# Side-chain substitutions in an antibody Fv modelled against a DUF2283 protein

The starting design is an antibody Fv whose heavy chain (HC) and light chain (LC) lie across the strands and loops of its target, a DUF2283 domain-containing protein from the TACK group. All structures here, and all effects on binding, come from computation rather than experiment.

Target sequence: MIRVEYDSKADAMYIWLRKARYEISEELAENVIIDLDKRGRIIGIEILDISKALGEDLVNKIINTEKLVAKS

Starting design: VH: EVKLVESGGGLGQPGGSLRLSCATSGFNIGLYNMNWARQPPGKALEWLGFIKGFYEGETTEYSASVKGRFTISRDNSQGILYLQMNTLRAEDSATYYCARSTKRQMSYWGQGTSVTVSS VL: DVLMTQTPLSLPVSLGDQASISCRFSQSVESPGGVNYPEWYLQKSGQSPKLLIYKGSRRLSGVPDRFSGSGSGTDFTLKISRVEAEDLGVYYCFQNYYVPYTFGGGTKLEIK

Folding the sequences together gives this model.
């Protein structure tokens, strides 16, 4: 199940794509990092400085939408 | 808002046991990597270990100084992180902190609880 | 185990000075995919540590831009361009690439 988490102190959003053991991180772009397991599958995505890229309102909407889905 | 509060510190005996608690609020503790660290009086910070969140299999890792003696666990429904400290030694005297990571960076820390092990 | 050396142990400054703190590792703490792992923490007397910089150079929200982190591979630096009184305390570098994670020995930033 996909989950979105936000670190408001770092302004970083983390997207968990699958349950797996972390092996290593790779930078795809300046603010986009992927996490890999030892088989090379993408297990998560980290987006840095996300409120600068998307604006605070959209970040809050993403977080609130994830909370609604989690409750239902 | 994210809050962490340590408790359970106090006086311990060499060879004895103590259990520390970290009460959390404002987040689902089971989804995050949770850490313990300590600082002996007048000395540097020392990372002790973590328990990983659900997506990373909830595995634990420990520093060599406490491995085999300390156990990290949590109660996800109550939002409480634990540090079980067995076979206490004088060098375990320190302020103990819990900290939350989203992935790795420990952005949120508690205020700490003091442990003194008499020699 | 990776060895790490934080220098200096004590850094006396005047207000307004530039300060520079070094953290060196026996093995790379940069992933082959270009991610830096070291972090910098500040601990003021009687307080919990506070994260300032993660992934080598990323400032937390609310951290003034006079703080800058740089480095790659085995060599990382924290600079404070103009030291203010609120910056005084003990700085720690931290690596979270290799388990067990480790803090540096600390650098006390203090008025000379």
């Amino acid at each position: 199940m996909i989950r979105v988490e936000y670190d408001s102190k770092a302004d970083a959003m983390y997207i968990w794509l699958r349950k797996a053991r972390y092996e290593i991180s790779e930078e795809l772009a300046e603010n986009v990092i992927i996490d890999l397991d030892k088989r090379g599958r993408i297990i998560g995505i980290e987006i840095l400085d996300i409120s600068k890229a998307l604006g605070e309102d959209l970040v809050n909407k993403i977080i609130n939408t994830e909370k609604l889905v989690a409750k239902s | 808002e994210v809050k962490l509060v340590e408790s359970g510190g106090g006086l311990g005996q060499p060879g004895g046991s103590l259990r520390l608690s970290c009460a959390t609020s404002g987040f689902n503790i089971g989804l995050y990597n949770m850490n313990w660290a300590r600082q002996p009086p007048g000395k540097a910070l020392e990372w002790l270990g973590f328990i990983k969140g659900f997506y990373e299999g909830e595995t634990t890792e420990y520093s060599a100084s406490v491995k085999g003696r300390f156990t990290i666990s949590r109660d996800n429904s109550q939002g409480i992180l634990y540090l079980q400290m067995n076979t206490l030694r004088a060098e375990d005297s320190a302020t103990y902190y819990c900290a939350r990571s989203t992935k790795r960076q420990m952005s949120y820390w508690g205020q700490g609880t003091s442990v003194t092990v008499s020699s | 185990d990776v060895l790490m050396t934080q220098t200096p142990l004590s850094l006396p400054v005047s207000l307004g000075d530039q300060a520079s703190i070094s953290c060196r590792f026996s093995q790379s703490v940069e992933s082959p995919g270009g991610v830096n792992y070291p972090e910098w923490y500040l601990q003021k007397s009687g307080q919990s540590p506070k994260l300032l910089i993660y992934k080598g150079s990323r400032r937390l929200s609310g951290v003034p831009d006079r703080f800058s982190g740089s480095g790659s591979g085995t060599d990382f630096t924290l600079k404070i361009s103009r030291v203010e009184a609120e910056d005084l305390g003990v700085y720690y570098c931290f690596q979270n690439y290799y388990v067990p994670y480790t803090f540096g020995g600390g650098t006390k930033l203090e008025i000379k």

Numbering is sequential along each chain rather than by an antibody scheme. Binder residues are marked HC or LC, and unmarked residues belong to the target.

CDR-H3 occupies the middle of the interface, reaching from Asp7, Ser8 and Lys9 to Tyr14, Tyr22 and Asp35. CDR-H2 covers Arg3, Trp16, Lys19 and Ala20. CDR-L1 follows the strand from Ile24 to Glu27, while CDR-L2 touches Lys9 and Ala10 and forms salt bridges with Glu46 and Asp49. Each mutant is built on, and compared with, the best design so far, called the parent.

## 1. Aspartate in place of HC Ser107

Aspartate at this CDR-H3 position severely compromises predicted affinity. The serine hydrogen-bonds to Asp7 and rests against Lys9, whereas the mutant cannot be placed on the target with confidence. A carboxylate probably repels Asp7, where a hydroxyl can donate a hydrogen bond. The starting design remains the parent.

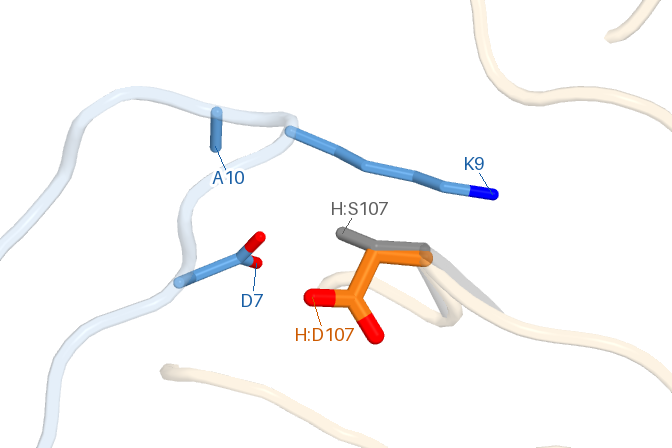
Aspartate in place of HC Ser107, overlaid on the parent's pose near Asp7, Lys9 and Ala10, with the old side chain gray, the new one orange and target residues blue. These views use one predicted model apiece and draw its polar contacts as dashes; the text follows the consensus of the predictions, so the two can differ.

## 2. Tryptophan in place of HC Phe54

With tryptophan at this CDR-H2 position, predicted binding goes up. Both rings lie against Lys19, but the larger indole plausibly offers more surface to the lysine's aliphatic chain and positive charge. Elsewhere, HC Thr102 gains contact with Glu5 and Tyr14, and LC Ser61 bonds to the Ser8 backbone, while LC Val35 leaves Glu26 and Glu27. This mutant becomes the parent.

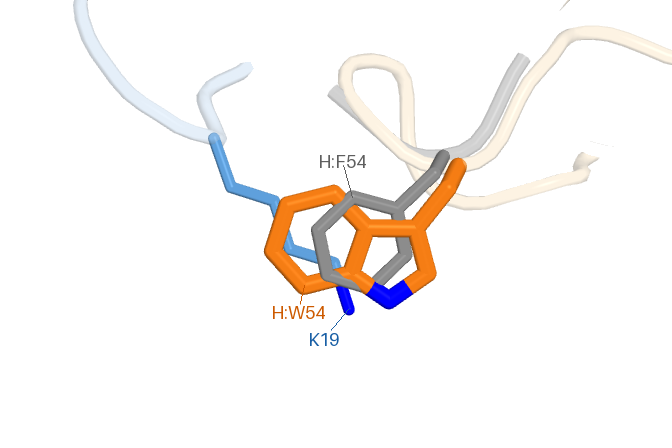
Tryptophan in place of HC Phe54, beside Lys19.

## 3. Proline in place of HC Ser107

For this binder, proline in CDR-H3 at position 107 is expected to hinder binding. It still touches Lys9 but, having neither a hydroxyl nor an amide hydrogen, loses the serine's side-chain bond to Asp7 and backbone bond to Lys9. HC Gln105 also releases Asp7, and HC Tyr108 switches from Ser8 to Asp7. The disturbed network likely explains the cost, and the serine stays.

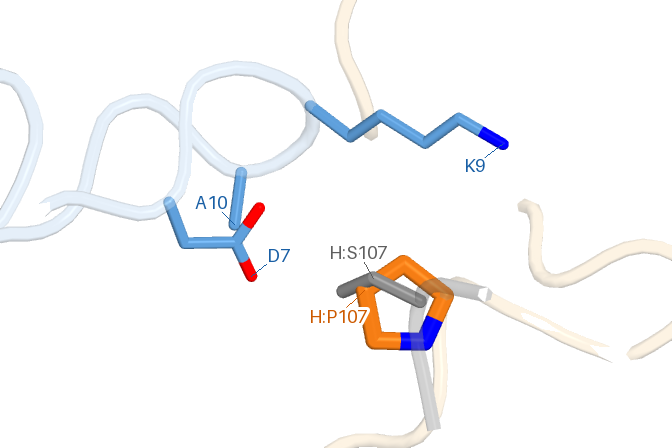
Proline in place of HC Ser107, with Asp7, Lys9 and Ala10.

## 4. Threonine in place of LC Ser61

Threonine at this CDR-L2 position leaves the modelled complex about as stable as before. It preserves the serine's hydrogen bonds to the backbone of Ser8 and Lys9, giving up only the packing against Lys9. Either small hydroxyl residue seems adequate, and the parent is retained.

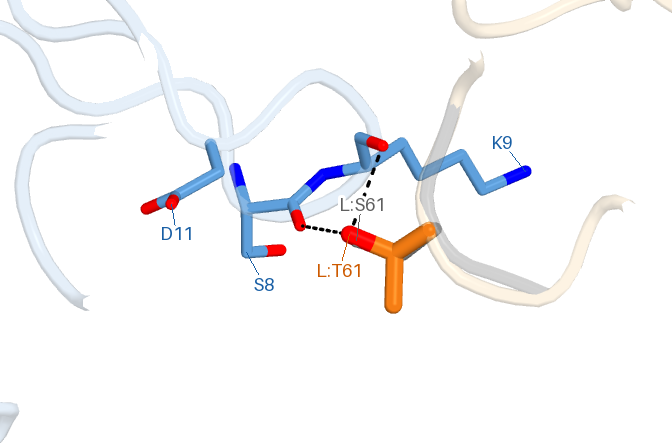
Threonine in place of LC Ser61, near Ser8, Lys9 and Asp11.

## 5. Asparagine in place of HC Gly53

Predicted affinity is compromised by asparagine at this CDR-H2 position. The glycine has no persistent target contact, and the asparagine reaches Trp16, but the distant backbone bond between LC Gly33 and Glu27 disappears. The new side chain may strain the loop or shift the pose, although the contacts do not settle this. Glycine is kept.

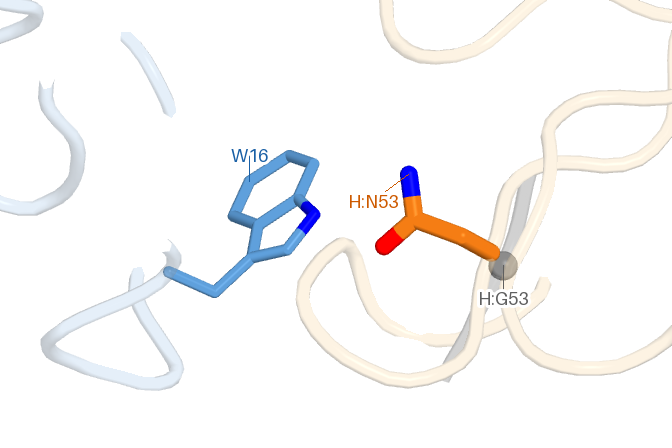
Asparagine in place of HC Gly53, beside Trp16.

## 6. Lysine in place of HC Ser107

Computed binding goes down sharply with lysine at HC position 107. No reliable pose remains to replace the serine's contacts with Asp7 and Lys9. Although lysine could in principle pair with Asp7, it is probably too long for the space and brings its charge close to Lys9. The parent is unchanged.

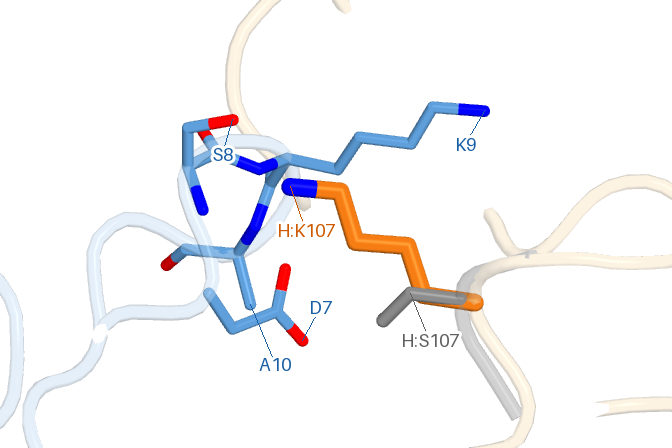
Lysine in place of HC Ser107, overlaid on the parent's pose with Asp7, Ser8, Lys9 and Ala10.

## 7. Lysine in place of HC Thr102

Lysine at this CDR-H3 position is predicted to hinder binding greatly. The threonine fits against Glu5 and Tyr14, but the mutant has no dependable placement. The site appears to need a compact side chain more than a charge complementary to Glu5, and the substitution is discarded.

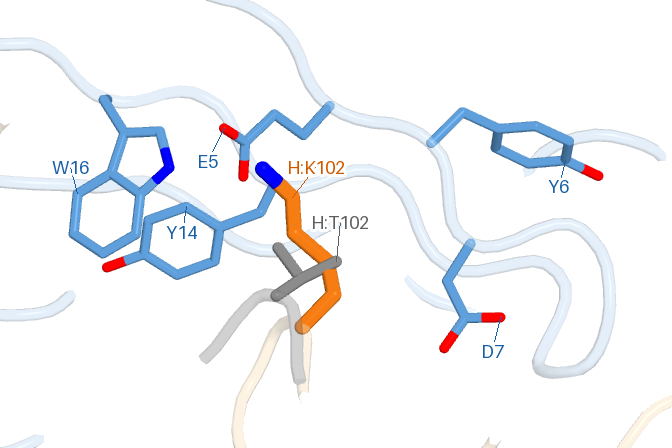
Lysine in place of HC Thr102, overlaid on the parent's pose with Glu5, Tyr6, Asp7, Tyr14 and Trp16.

## 8. Glutamine in place of HC Tyr108

Glutamine at this CDR-H3 position strongly destabilizes the modelled complex. The tyrosine hydrogen-bonds to Ser8 and lies against Lys9, and without it the pose becomes uncertain. A flexible amide can form hydrogen bonds but presumably cannot supply the ring's broad, rigid surface. Tyrosine stays.

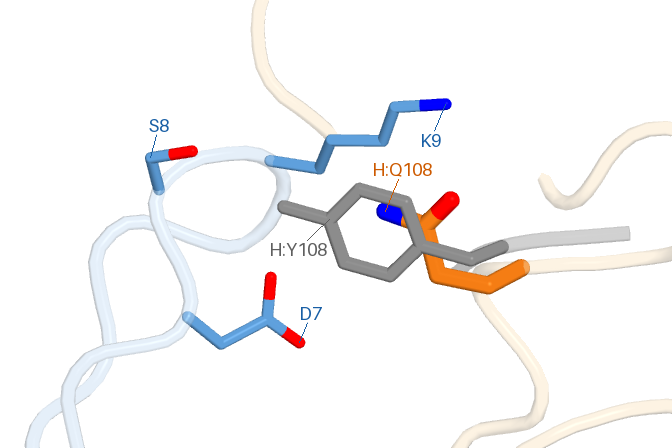
Glutamine in place of HC Tyr108, near Asp7, Ser8 and Lys9.

## 9. Proline in place of HC Gln105

Proline at this CDR-H3 position lowers predicted affinity. The glutamine hydrogen-bonds to Asp7, whereas proline makes no lasting target contact. CDR-L1 loosens too: LC Gly33 loses its backbone bond to Glu27, LC Val35 its contact with Ser25, and LC Tyr37 its bond to Tyr22. This suggests that the constrained backbone unsettles the neighbouring loop. The parent is retained.

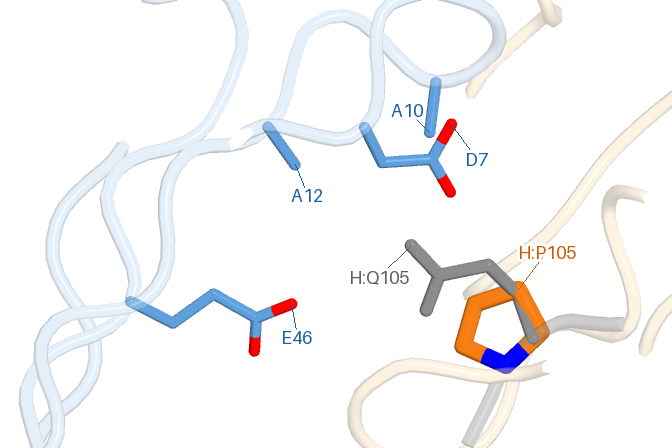
Proline in place of HC Gln105, with Asp7, Ala10, Ala12 and Glu46.

## 10. Histidine in place of HC Thr102

Predicted binding goes down with histidine at HC position 102. The ring keeps the threonine's contacts with Glu5 and Tyr14 and extends to Tyr6 and Asp7. Taken with the lysine mutant, this suggests that the added contact reflects crowding rather than a better fit. Threonine stays.

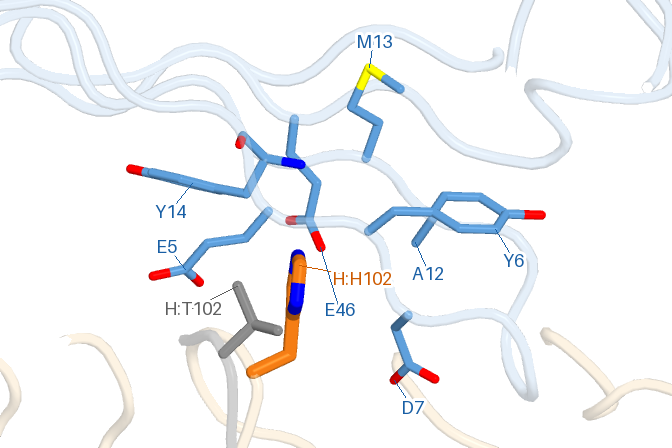
Histidine in place of HC Thr102, among Glu5, Tyr6, Asp7 and Tyr14.

## 11. Arginine in place of HC Tyr55

Arginine at this CDR-H2 position is expected to hinder binding severely. The tyrosine sits against Arg3, Trp16 and Arg18, with hydrogen bonds to the Met1 backbone and, through its own backbone, to Ala20. The mutant yields no trustworthy pose, probably because it exchanges a well-fitted ring for a positive charge in an already basic patch. It is not carried forward.

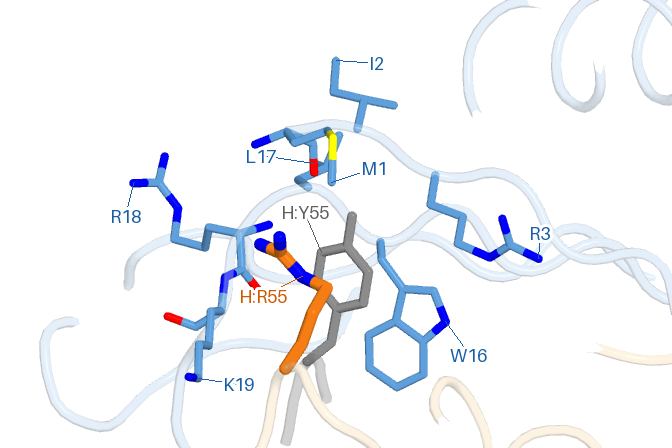
Arginine in place of HC Tyr55, overlaid on the parent's pose with Met1, Arg3, Trp16, Arg18 and Lys19.

## 12. Substitutions at HC Tyr32, HC Tyr108, LC Tyr54 and LC Leu60

This mutant has lysine in place of HC Tyr32, phenylalanine in place of HC Tyr108, arginine in place of LC Tyr54 and glycine in place of LC Leu60. Together they greatly destabilize the modelled complex, leaving no confident placement.

In the parent, HC Tyr32 of CDR-H1 touches Glu5, and HC Tyr108 engages Ser8 and Lys9. The framework residue LC Tyr54 bonds to the Ala10 backbone and contacts Ala10 and Leu48, while LC Leu60 of CDR-L2 covers Lys9 and Ala10. Much of the support around the Ser8–Ala10 loop is thus altered at once, a plausible cause, though no single substitution can be blamed. None is kept.

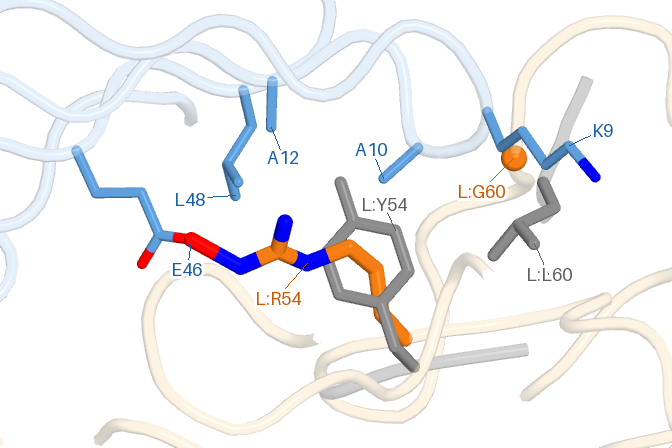
Arginine in place of LC Tyr54 and glycine in place of LC Leu60, with Lys9, Ala10, Ala12, Glu46 and Leu48.

## 13. Histidine in place of LC Arg58

Predicted affinity is essentially unaltered by histidine at this CDR-L2 position. The arginine bonds to Asn31 and the Glu30 backbone, touches Leu48 and forms a salt bridge with Asp49. Histidine retains only the Leu48 contact and a hydrogen bond to Asp49, while LC Val35 regains Glu27. The arginine's extra polar contacts therefore appear to add little, but the parent stands.

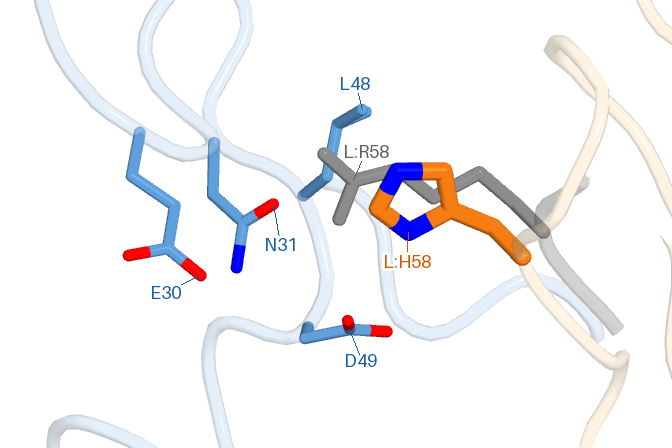
Histidine in place of LC Arg58, near Glu30, Asn31, Leu48 and Asp49.

## 14. Asparagine in place of HC Ser107

With asparagine at HC position 107, computed binding goes down. The hydrogen bonds to Asp7 and Lys9 survive, but the packing against Lys9 does not. HC Gln105 loses Asp7, HC Tyr108 loses Ser8 and LC Leu60 loses Ala10, although LC Val35 recovers Glu27. The larger amide seems to satisfy Asp7 at its neighbours' expense, and is not adopted.

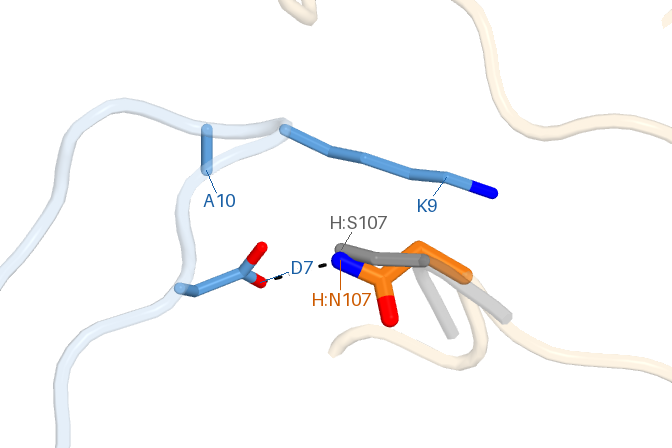
Asparagine in place of HC Ser107, with Asp7, Lys9 and Ala10.

## 15. Substitutions at HC Leu31, HC Tyr55, HC Ser107 and LC Tyr37

This mutant has tyrosine in place of HC Leu31, phenylalanine in place of HC Tyr55, threonine in place of HC Ser107 and phenylalanine in place of LC Tyr37. The combination is predicted to help binding.

In CDR-H1, HC Tyr31 adds Met1 to the leucine's contact with Arg3. HC Phe55 trades the hydrogen bond to Met1 for packing against Met1 and Lys19, and keeps its other contacts. HC Thr107 preserves the bond to Asp7 and lies against both Asp7 and Lys9. In CDR-L1, LC Phe37 gives up the bonds to Tyr22 and Ser25 and only grazes them. Elsewhere, HC Gln105 moves from Asp7 to Glu46, and LC Val35 again meets Glu26 and Glu27.

Closer packing may outweigh the lost hydrogen bonds, but the individual contributions cannot be separated. All four substitutions enter the new parent.

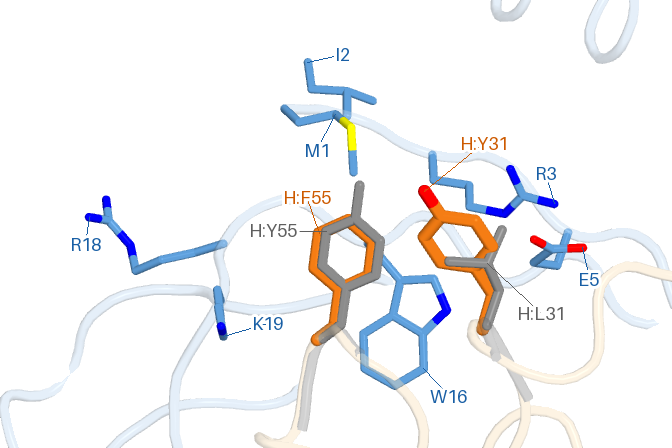
Phenylalanine in place of HC Tyr55 and tyrosine in place of HC Leu31, with Met1, Arg3, Glu5, Trp16, Arg18 and Lys19.

## 16. Phenylalanine in place of HC Gly57

Phenylalanine at this CDR-H2 position stabilizes the modelled complex. Where the glycine only brushes Lys19, the ring lies against Lys19, Ala20 and Arg21, and HC Thr59 gains a hydrogen bond to Arg21. The aromatic face probably covers a previously unused stretch of this basic loop. The substitution is kept.

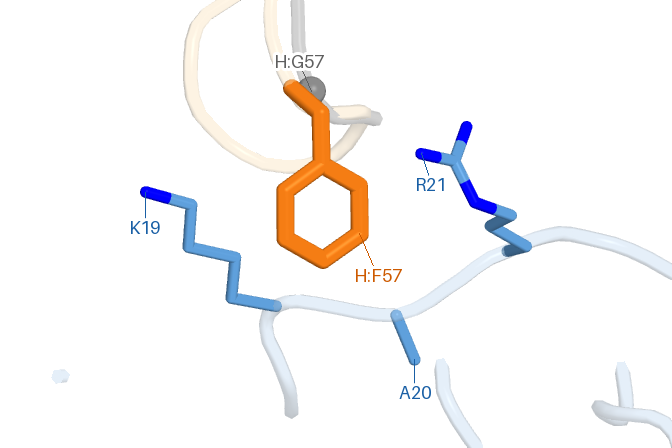
Phenylalanine in place of HC Gly57, beside Lys19, Ala20 and Arg21.

## The resulting design and what the target favors

Mutant 16 is the best design overall, with a confidently modelled interface and far better predicted binding than the starting design. It carries HC Tyr31, HC Trp54, HC Phe55, HC Phe57, HC Thr107 and LC Phe37.

Final design: VH: EVKLVESGGGLGQPGGSLRLSCATSGFNIGYYNMNWARQPPGKALEWLGFIKGWFEFETTEYSASVKGRFTISRDNSQGILYLQMNTLRAEDSATYYCARSTKRQMTYWGQGTSVTVSS VL: DVLMTQTPLSLPVSLGDQASISCRFSQSVESPGGVNFPEWYLQKSGQSPKLLIYKGSRRLSGVPDRFSGSGSGTDFTLKISRVEAEDLGVYYCFQNYYVPYTFGGGTKLEIK

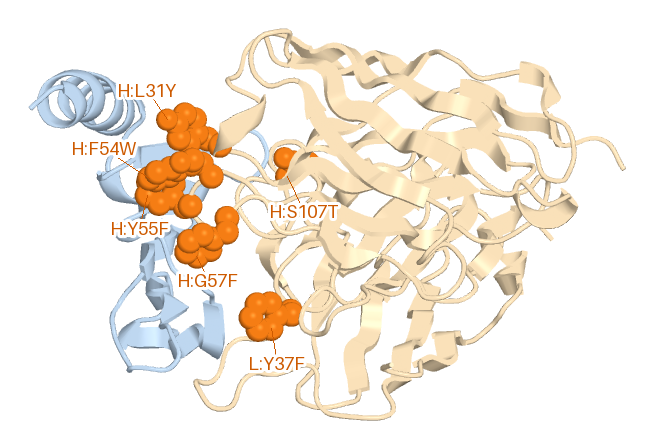
The final complex, with the target pale blue, the binder pale orange and side chains that differ from the start as orange spheres.

The predictions favor aromatic side chains over the largely basic surface formed by Met1, Arg3, Trp16 and the Arg18–Arg21 loop. HC Trp54 and HC Phe57 are each supported by a single substitution, whereas HC Tyr31 and HC Phe55 are supported only as part of a combination.

Around Glu5, Asp7, Lys9 and Tyr14, they favor a close-fitting CDR-H3: threonine at HC position 102, glutamine as a hydrogen-bond donor at 105, serine or threonine at 107 and tyrosine at 108. The final model also retains salt bridges from HC Lys103 to Asp35 and from LC Lys55 to Glu46, though neither is tested by substitution. CDR-L2 allows some latitude, accepting histidine at LC position 58 and threonine at 61.

The changes to avoid, according to the predictions, are arginine at HC position 55, bulky residues at 102, charged residues or asparagine at 107, proline at 105 or 107, glutamine at 108 and asparagine in place of HC Gly53.